The target is a DUF6508 domain-containing protein from Rhodococcus.

Target sequence: MGTELDDAPFIEAIDAMTPRDWEELRSLVSNLDSYSSSCARDDTAAAEASADLSVVGWAWDFLHDRGLIVPFDWPSWEGKAVLELSDPRPIGHASAADCLRYLTVSVRADRYVVGAFESYVEDGLMGSLLRRLLETTGNAS

Starting binder: QDEKEIKFLLELLKLGFKVVDKLLKRLKKAFEKKGDKEKEEEVQKSAKRFEKYFEEAKKYPDNYEKLRKIYDKFREDQKEIMELVKEFR

Predicted complex (target, then binder):
């Protein structure tokens, strides 16, 4: 068998989310989608839109303040390779625990590459991860 | 030299190049619109420098010391790019 992963601390973090937290997350995902769509335009307006970091800061603060960044040995986790892809399809199969692992990696990588988290938001990857989390926990609506 | 550490440095360099490449392309377009050819050329020189870091890293996929030195230079040079980014914030 491969390396065993301990899901318990991730499930505990998910279970600590309140209905109000899930409601805020749904709103955040909608705003992230709008932001990343604006950044996808290949023109000067896209460059100016990407300079507005308010939704990036909201996502960052939400993840930290709601305990969705859960310490684990992410540098050794081979699953982090998914974040290198331009293709969000592998995220569509992620478990709730893996969603939090990806979210944790996205925040922690910013320590080593300035702007990594912002880039994940702009590329639509953060919106995809948070939408998958809503789906796997039954909180999409 | 731990194979895990080498793999991690290569992953960091790959991620860093992607992030910087995207930023530099946006900056180039912004300076083109402003008509600031001096800054546009500065951005273009920076893009070539970061491309060389990534190419050099490919030559040493099993050499922690070389990869670490490349990564340290990458981080140091990224400061200049972040200063250019602040001009648009």
């Amino acid at each position: 068998m491969g390396t065993e992963l301990d899901d318990a601390p991730f499930i505990e973090a998910i279970d600590a989310m309140t209905p109000r937290d899930w409601e805020e997350l749904r709103s955040l995902v909608s705003n992230l989608d709008s932001y990343s769509s604006s950044c996808a335009r290949d023109d000067t307006a896209a460059a100016e839109a990407s300079a507005d970091l308010s939704v990036v800061g909201w996502a960052w603060d939400f993840l930290h303040d709601r305990g969705l960044i859960v310490p684990f040995d992410w540098p050794s986790w081979e699953g982090k390779a998914v974040l290198e892809l331009s293709d969000p399809r592998p995220i569509g199969h992620a478990s709730a625990a893996d969603c939090l692992r990806y979210l944790t990696v996205s925040v922690r990588a910013d320590r080593y590459v300035v702007g990594a988290f912002e880039s994940y938001v702009e590329d639509g990857l953060m919106g995809s991860l948070l939408r998958r989390l809503l789906e796997t926990t039954g909180n999409a609506s | 030299q731990d194979e895990k550490e080498i793999k991690f440095l290569l992953e960091l360099l790959k991620l860093g190049f992607k992030v910087v490449d995207k930023l530099l392309k946006r900056l180039k377009k912004a300076f083109e619109k402003k008509g600031d050819k001096e800054k546009e050329e500065e951005v273009q020189k920076s893009a070539k420098r970061f491309e060389k870091y990534f190419e050099e890293a490919k030559k040493y996929p099993d050499n922690y010391e070389k990869l670490r030195k490349i990564y340290d230079k990458f981080r140091e040079d990224q400061k200049e790019i972040m200063e250019l980014v602040k001009e648009f914030r």

All structures and effects described here are computed from models of the binding interface, not measured.

What happens when the binder's first helix takes the replacements L12V, V19A and K29M?

Result: Predicted affinity falls sharply. Binder L12 rests against target Y112, V19 against target V113 and G115, and K29 only grazes the target. The new design cannot be placed reliably. Shrinking two nonpolar contacts may be responsible, but the replacements are not tested separately.

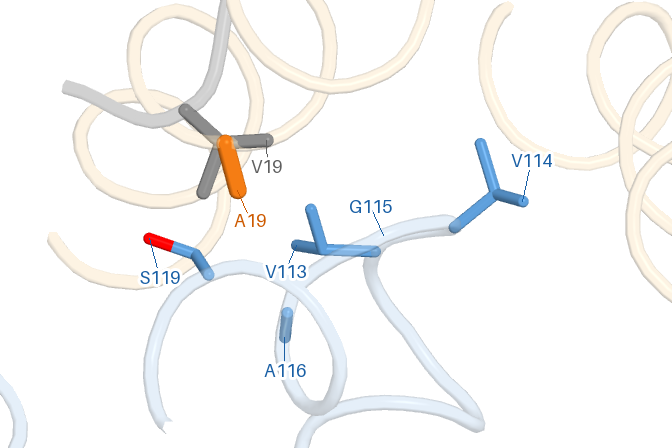
Binder V19A near target V113, G115 and A116, with the old side chain gray, the new one orange and target residues blue. In every panel, a dashed line is a polar contact in that particular model; some don't hold up in repeat predictions, and the text doesn't count them.

What does L12Y do to the starting binder?

Result: It is expected to hurt greatly. Tyrosine keeps leucine's contact with target Y112 and adds W74 and A109, but binder K7 and K22 lose salt bridges to target E78 and E122. The larger ring may shift the helix.

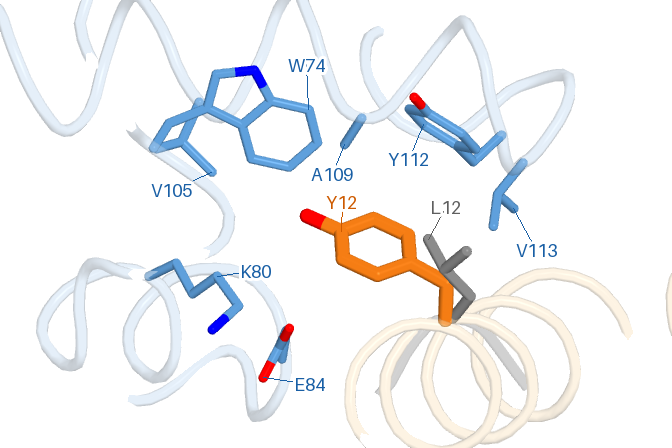
Binder L12Y among target W74, A109 and Y112.

What about L12F, with R75M in the third helix?

Result: The predicted effect is strongly negative. Originally, binder L12 leans on target Y112 while R75 just brushes it; afterward, no dependable binding arrangement emerges. As with tyrosine, a ring may crowd position 12, though R75M could contribute.

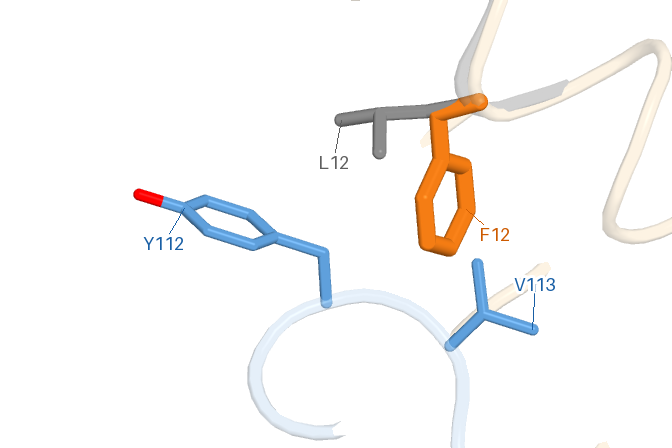
Binder L12F, overlaid on the earlier design's pose, beside target Y112 and V113.

How does Y71H, in the third helix, fare?

Result: Predicted affinity drops steeply. Binder Y71 donates a hydrogen bond to the backbone of target Y112, whereas histidine hardly meets that residue. It is probably too short to stand in for the tyrosine hydroxyl.

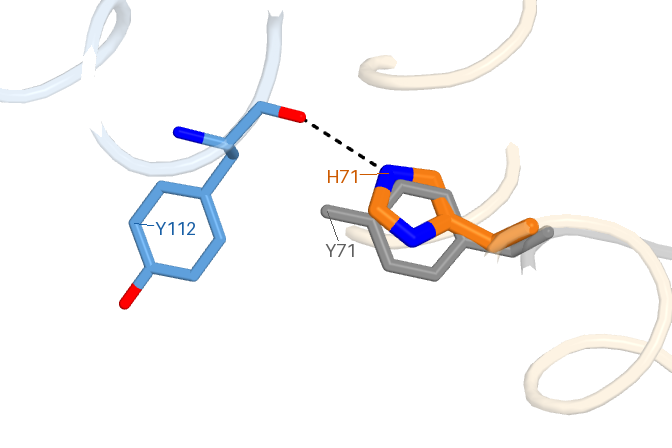
Binder Y71H beside target Y112.

What follows from L12N and R26Y, both in the first helix?

Result: The pair is expected to hurt. Binder position 12 trades target Y112 for V113. Position 26 gives up its salt bridge to target E122 for glancing contact with D43 and A47, and binder K7 loses its bridge to target E78. Lost charge pairing and a polar group at a nonpolar site could both matter.

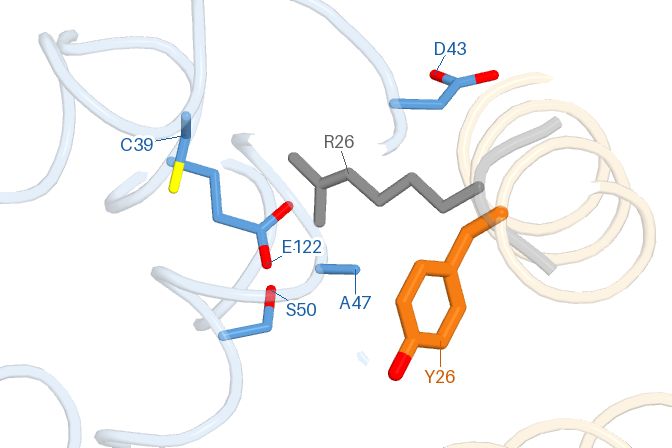
Binder R26Y near target D43, A47 and E122.

How does a design with L15M, K29Q and Y71W compare?

Result: Predicted affinity falls a long way. Binder L15 normally nestles against target V113 and Y120, Y71 bonds to the target backbone, and K29 is peripheral. The new complex is too uncertain to read contacts from, although tryptophan's lack of a hydroxyl is one plausible problem.

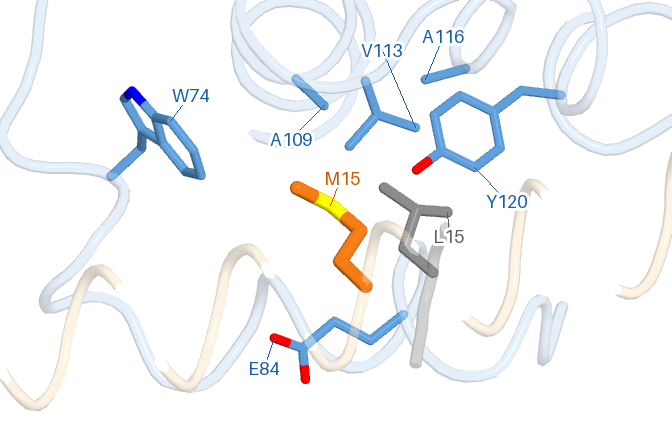
Binder L15M near target V113, A116 and Y120.

What if the first helix carries E11L and K22R?

Result: Predicted affinity is about unchanged, so the starting binder remains the working design. Binder position 11 exchanges a salt bridge to target K80 for packing against K80, L83 and E84. Arginine at 22 loses lysine's bonds to target S119, E122 and D123. A gain may offset a loss, or neither may matter much.

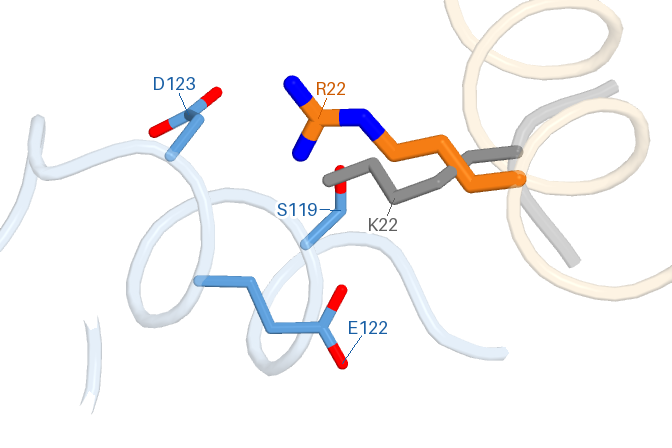
Binder K22R near target S119, E122 and D123.

What comes of combining L12E, L15Y and M82E?

Result: This is expected to hurt badly. The original binder residues cover target Y112, V113, V114 and Y120, and the new design finds no convincing placement. Two carboxylates probably suit this nonpolar patch poorly, since burying charge means stripping away its water.

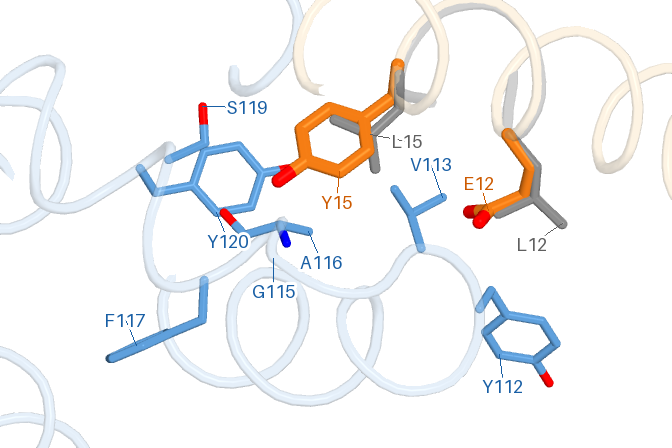
Binder L15Y and L12E, overlaid on the earlier design's pose, near target Y112, V113 and Y120.

Do V19I and K33S, in the first helix, make a difference?

Result: The predicted effect is neutral, and neither is kept. Binder position 19 moves from target V113 and G115 to A116 and S119, while position 33 largely lets go of target T44. New contacts elsewhere, including a salt bridge from binder K29 to target D43, bring no net benefit.

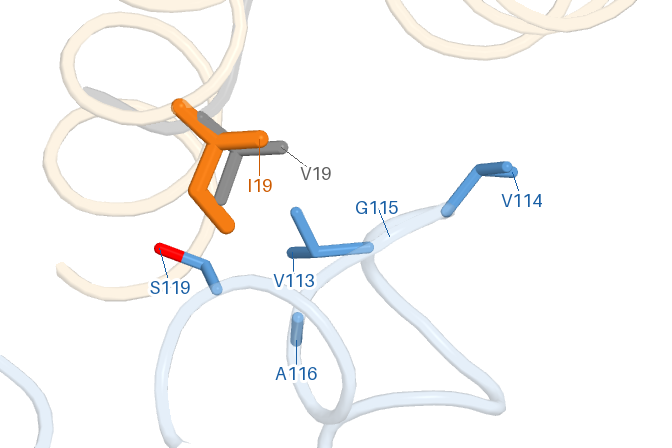
Binder V19I near target V113, G115, A116 and S119.

How does K33L do alongside Q78R in the third helix?

Result: The predicted effect is large and negative. Binder position 33 still meets target T44, and arginine at 78 keeps the hydrogen bond to the backbone of target V114 while adding packing there. These contacts do not explain the decline.

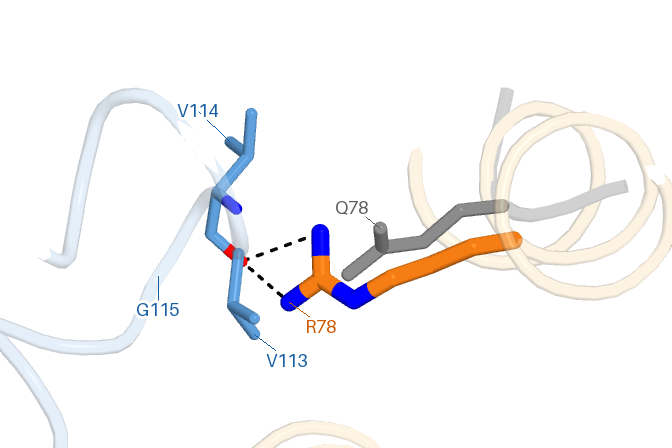
Binder Q78R beside target V113, V114 and G115.

What does K22Q do alone?

Result: Predicted affinity holds about level, and the working design keeps lysine. Glutamine retains a hydrogen bond to target S119 but loses the salt bridges to E122 and D123, while binder K18 gains a bond to target S119. Together with the K22R design, this suggests those bridges are dispensable.

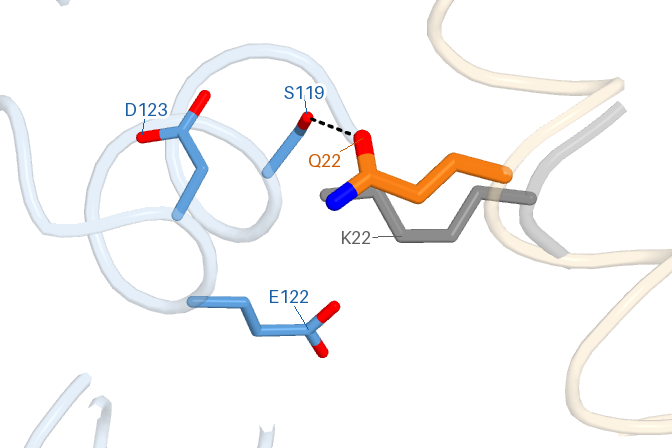
Binder K22Q near target S119, E122 and D123.

What about L23F, in the first helix?

Result: Predicted affinity rises, and F23 joins the working design. Leucine has no lasting target contact, but phenylalanine lies against target G115 and E118. Glycine's lack of a side chain probably lets the ring approach closely. Binder V19 also gains contact with target A116, and binder R75 bonds to the backbone of target Y112.

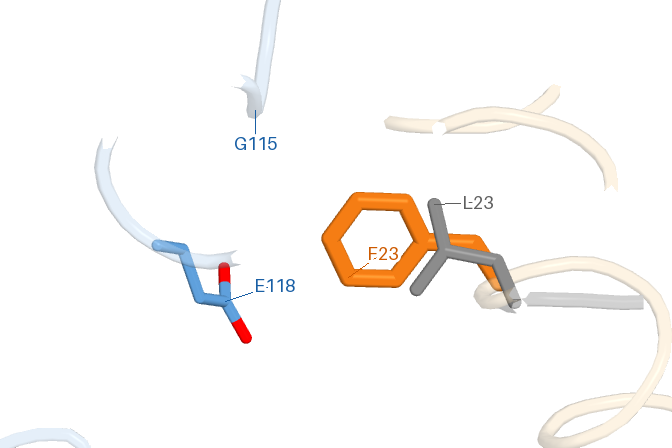
Binder L23F beside target G115 and E118.

How does this working design respond to K29I and R75Y?

Result: The pair is expected to help, and both are carried forward. Binder position 29, previously without a stable partner, now touches target D43. Position 75 swaps backbone hydrogen bonds to target R111 and Y112 for packing against Y112 and V114. Binder K33 also pairs with target E48, and binder K79 reaches target V114. Broader nonpolar coverage may explain the gain, though neither replacement can be credited alone.

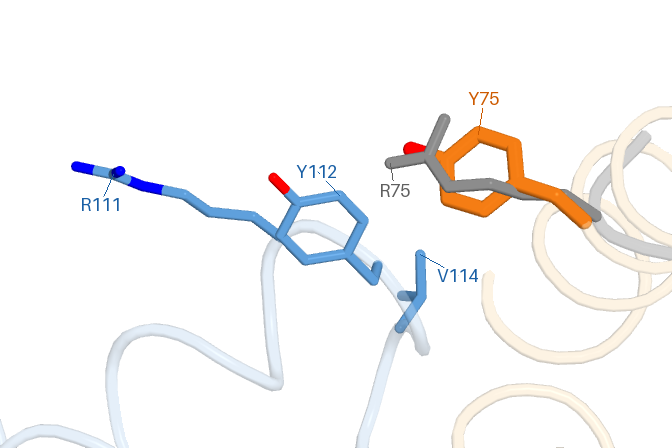
Binder R75Y near target R111, Y112 and V114.

What is the effect of E11V with R26E?

Result: Predicted affinity falls. Binder position 11 loses its salt bridge to target K80. Binder R26 bridges to target E118 and E122 and bonds to S50, whereas glutamate loses these links and puts negative charge near E122. Repulsion is a likely contributor.

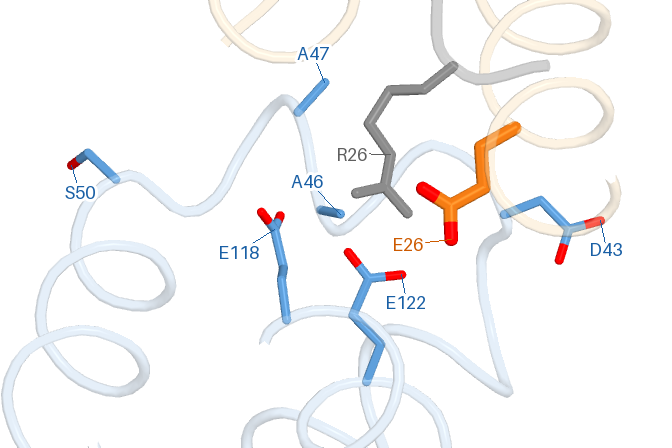
Binder R26E near target S50, E118 and E122.

And R26K, with M82Y and K86N in the third helix?

Result: The predicted effect is positive, and all three enter the working design. Lysine at binder position 26 preserves the links to target S50, E118 and E122. Tyrosine at 82 keeps methionine's contact with target V114, extends to G115 and hydrogen bonds to E118. Binder position 86 has no persistent contact either way. The tyrosine is a plausible source of the gain, but is not tested alone.

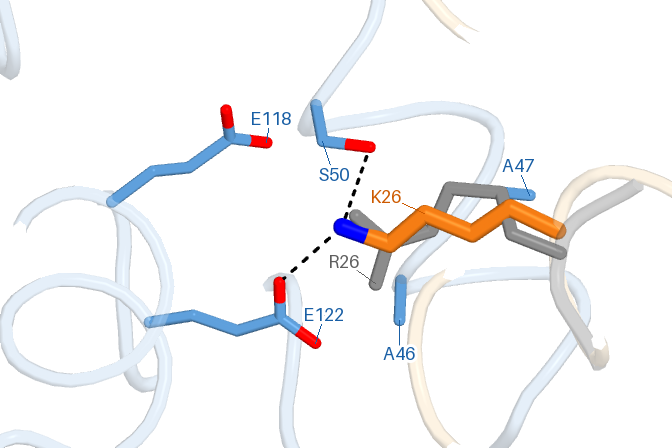
Binder R26K near target A47, S50, E118 and E122.

What do F8W, G16M and K26S do in the first helix?

Result: They are expected to hurt and are not kept. Tryptophan at binder position 8 retains target W74, K80 and Y112 but loses P75, while methionine at 16 firms up a faint contact with target V113. Serine at 26 loses the bonds to target S50, E118 and E122, which may outweigh the added packing.

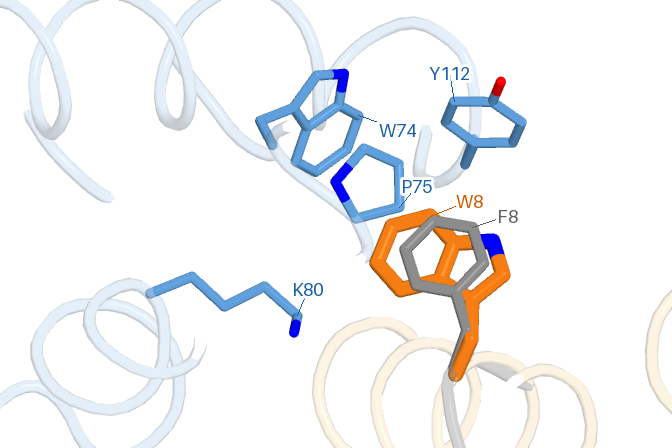
Binder F8W among target W74, P75, K80 and Y112.

The best design overall carries L23F, R26K, K29I, R75Y, M82Y and K86N. Its interface is modelled with confidence, and its predicted affinity is far above the starting binder's.

Final binder: QDEKEIKFLLELLKLGFKVVDKFLKKLKIAFEKKGDKEKEEEVQKSAKRFEKYFEEAKKYPDNYEKLRKIYDKFYEDQKEIYELVNEFR

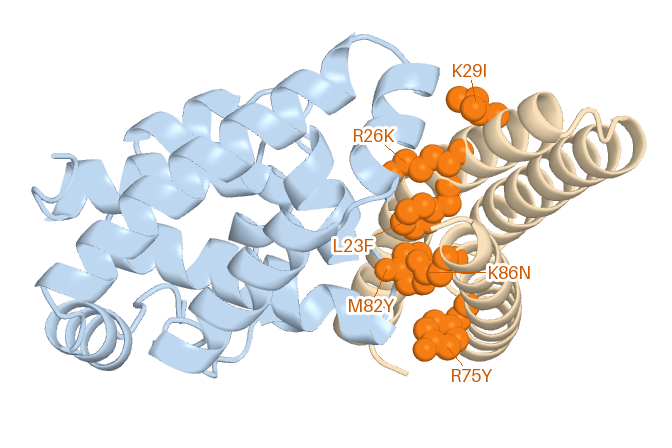
The whole final complex, with the target pale blue, the binder pale orange and side chains that differ from the start as orange spheres.

What, then, does this target want from a binder?

The predictions favor nonpolar coverage of target Y112 through A116. Binder F8, L12, L15 and V19 supply it from the first helix, and aromatic rings at 23, 75 and 82 extend it, with only F23 shown to help by itself. Binder Y71 and Q78 hydrogen bond to the backbone of the same stretch. Lysine or arginine is favored at binder position 26, facing target E118 and E122, while position 22 appears more tolerant.

The predictions argue against replacing binder L12 or Y71, since every design that does so fares worse. On the evidence of combined replacements, they also disfavor acidic side chains against the nonpolar patch and the loss of positive charge at binder position 26.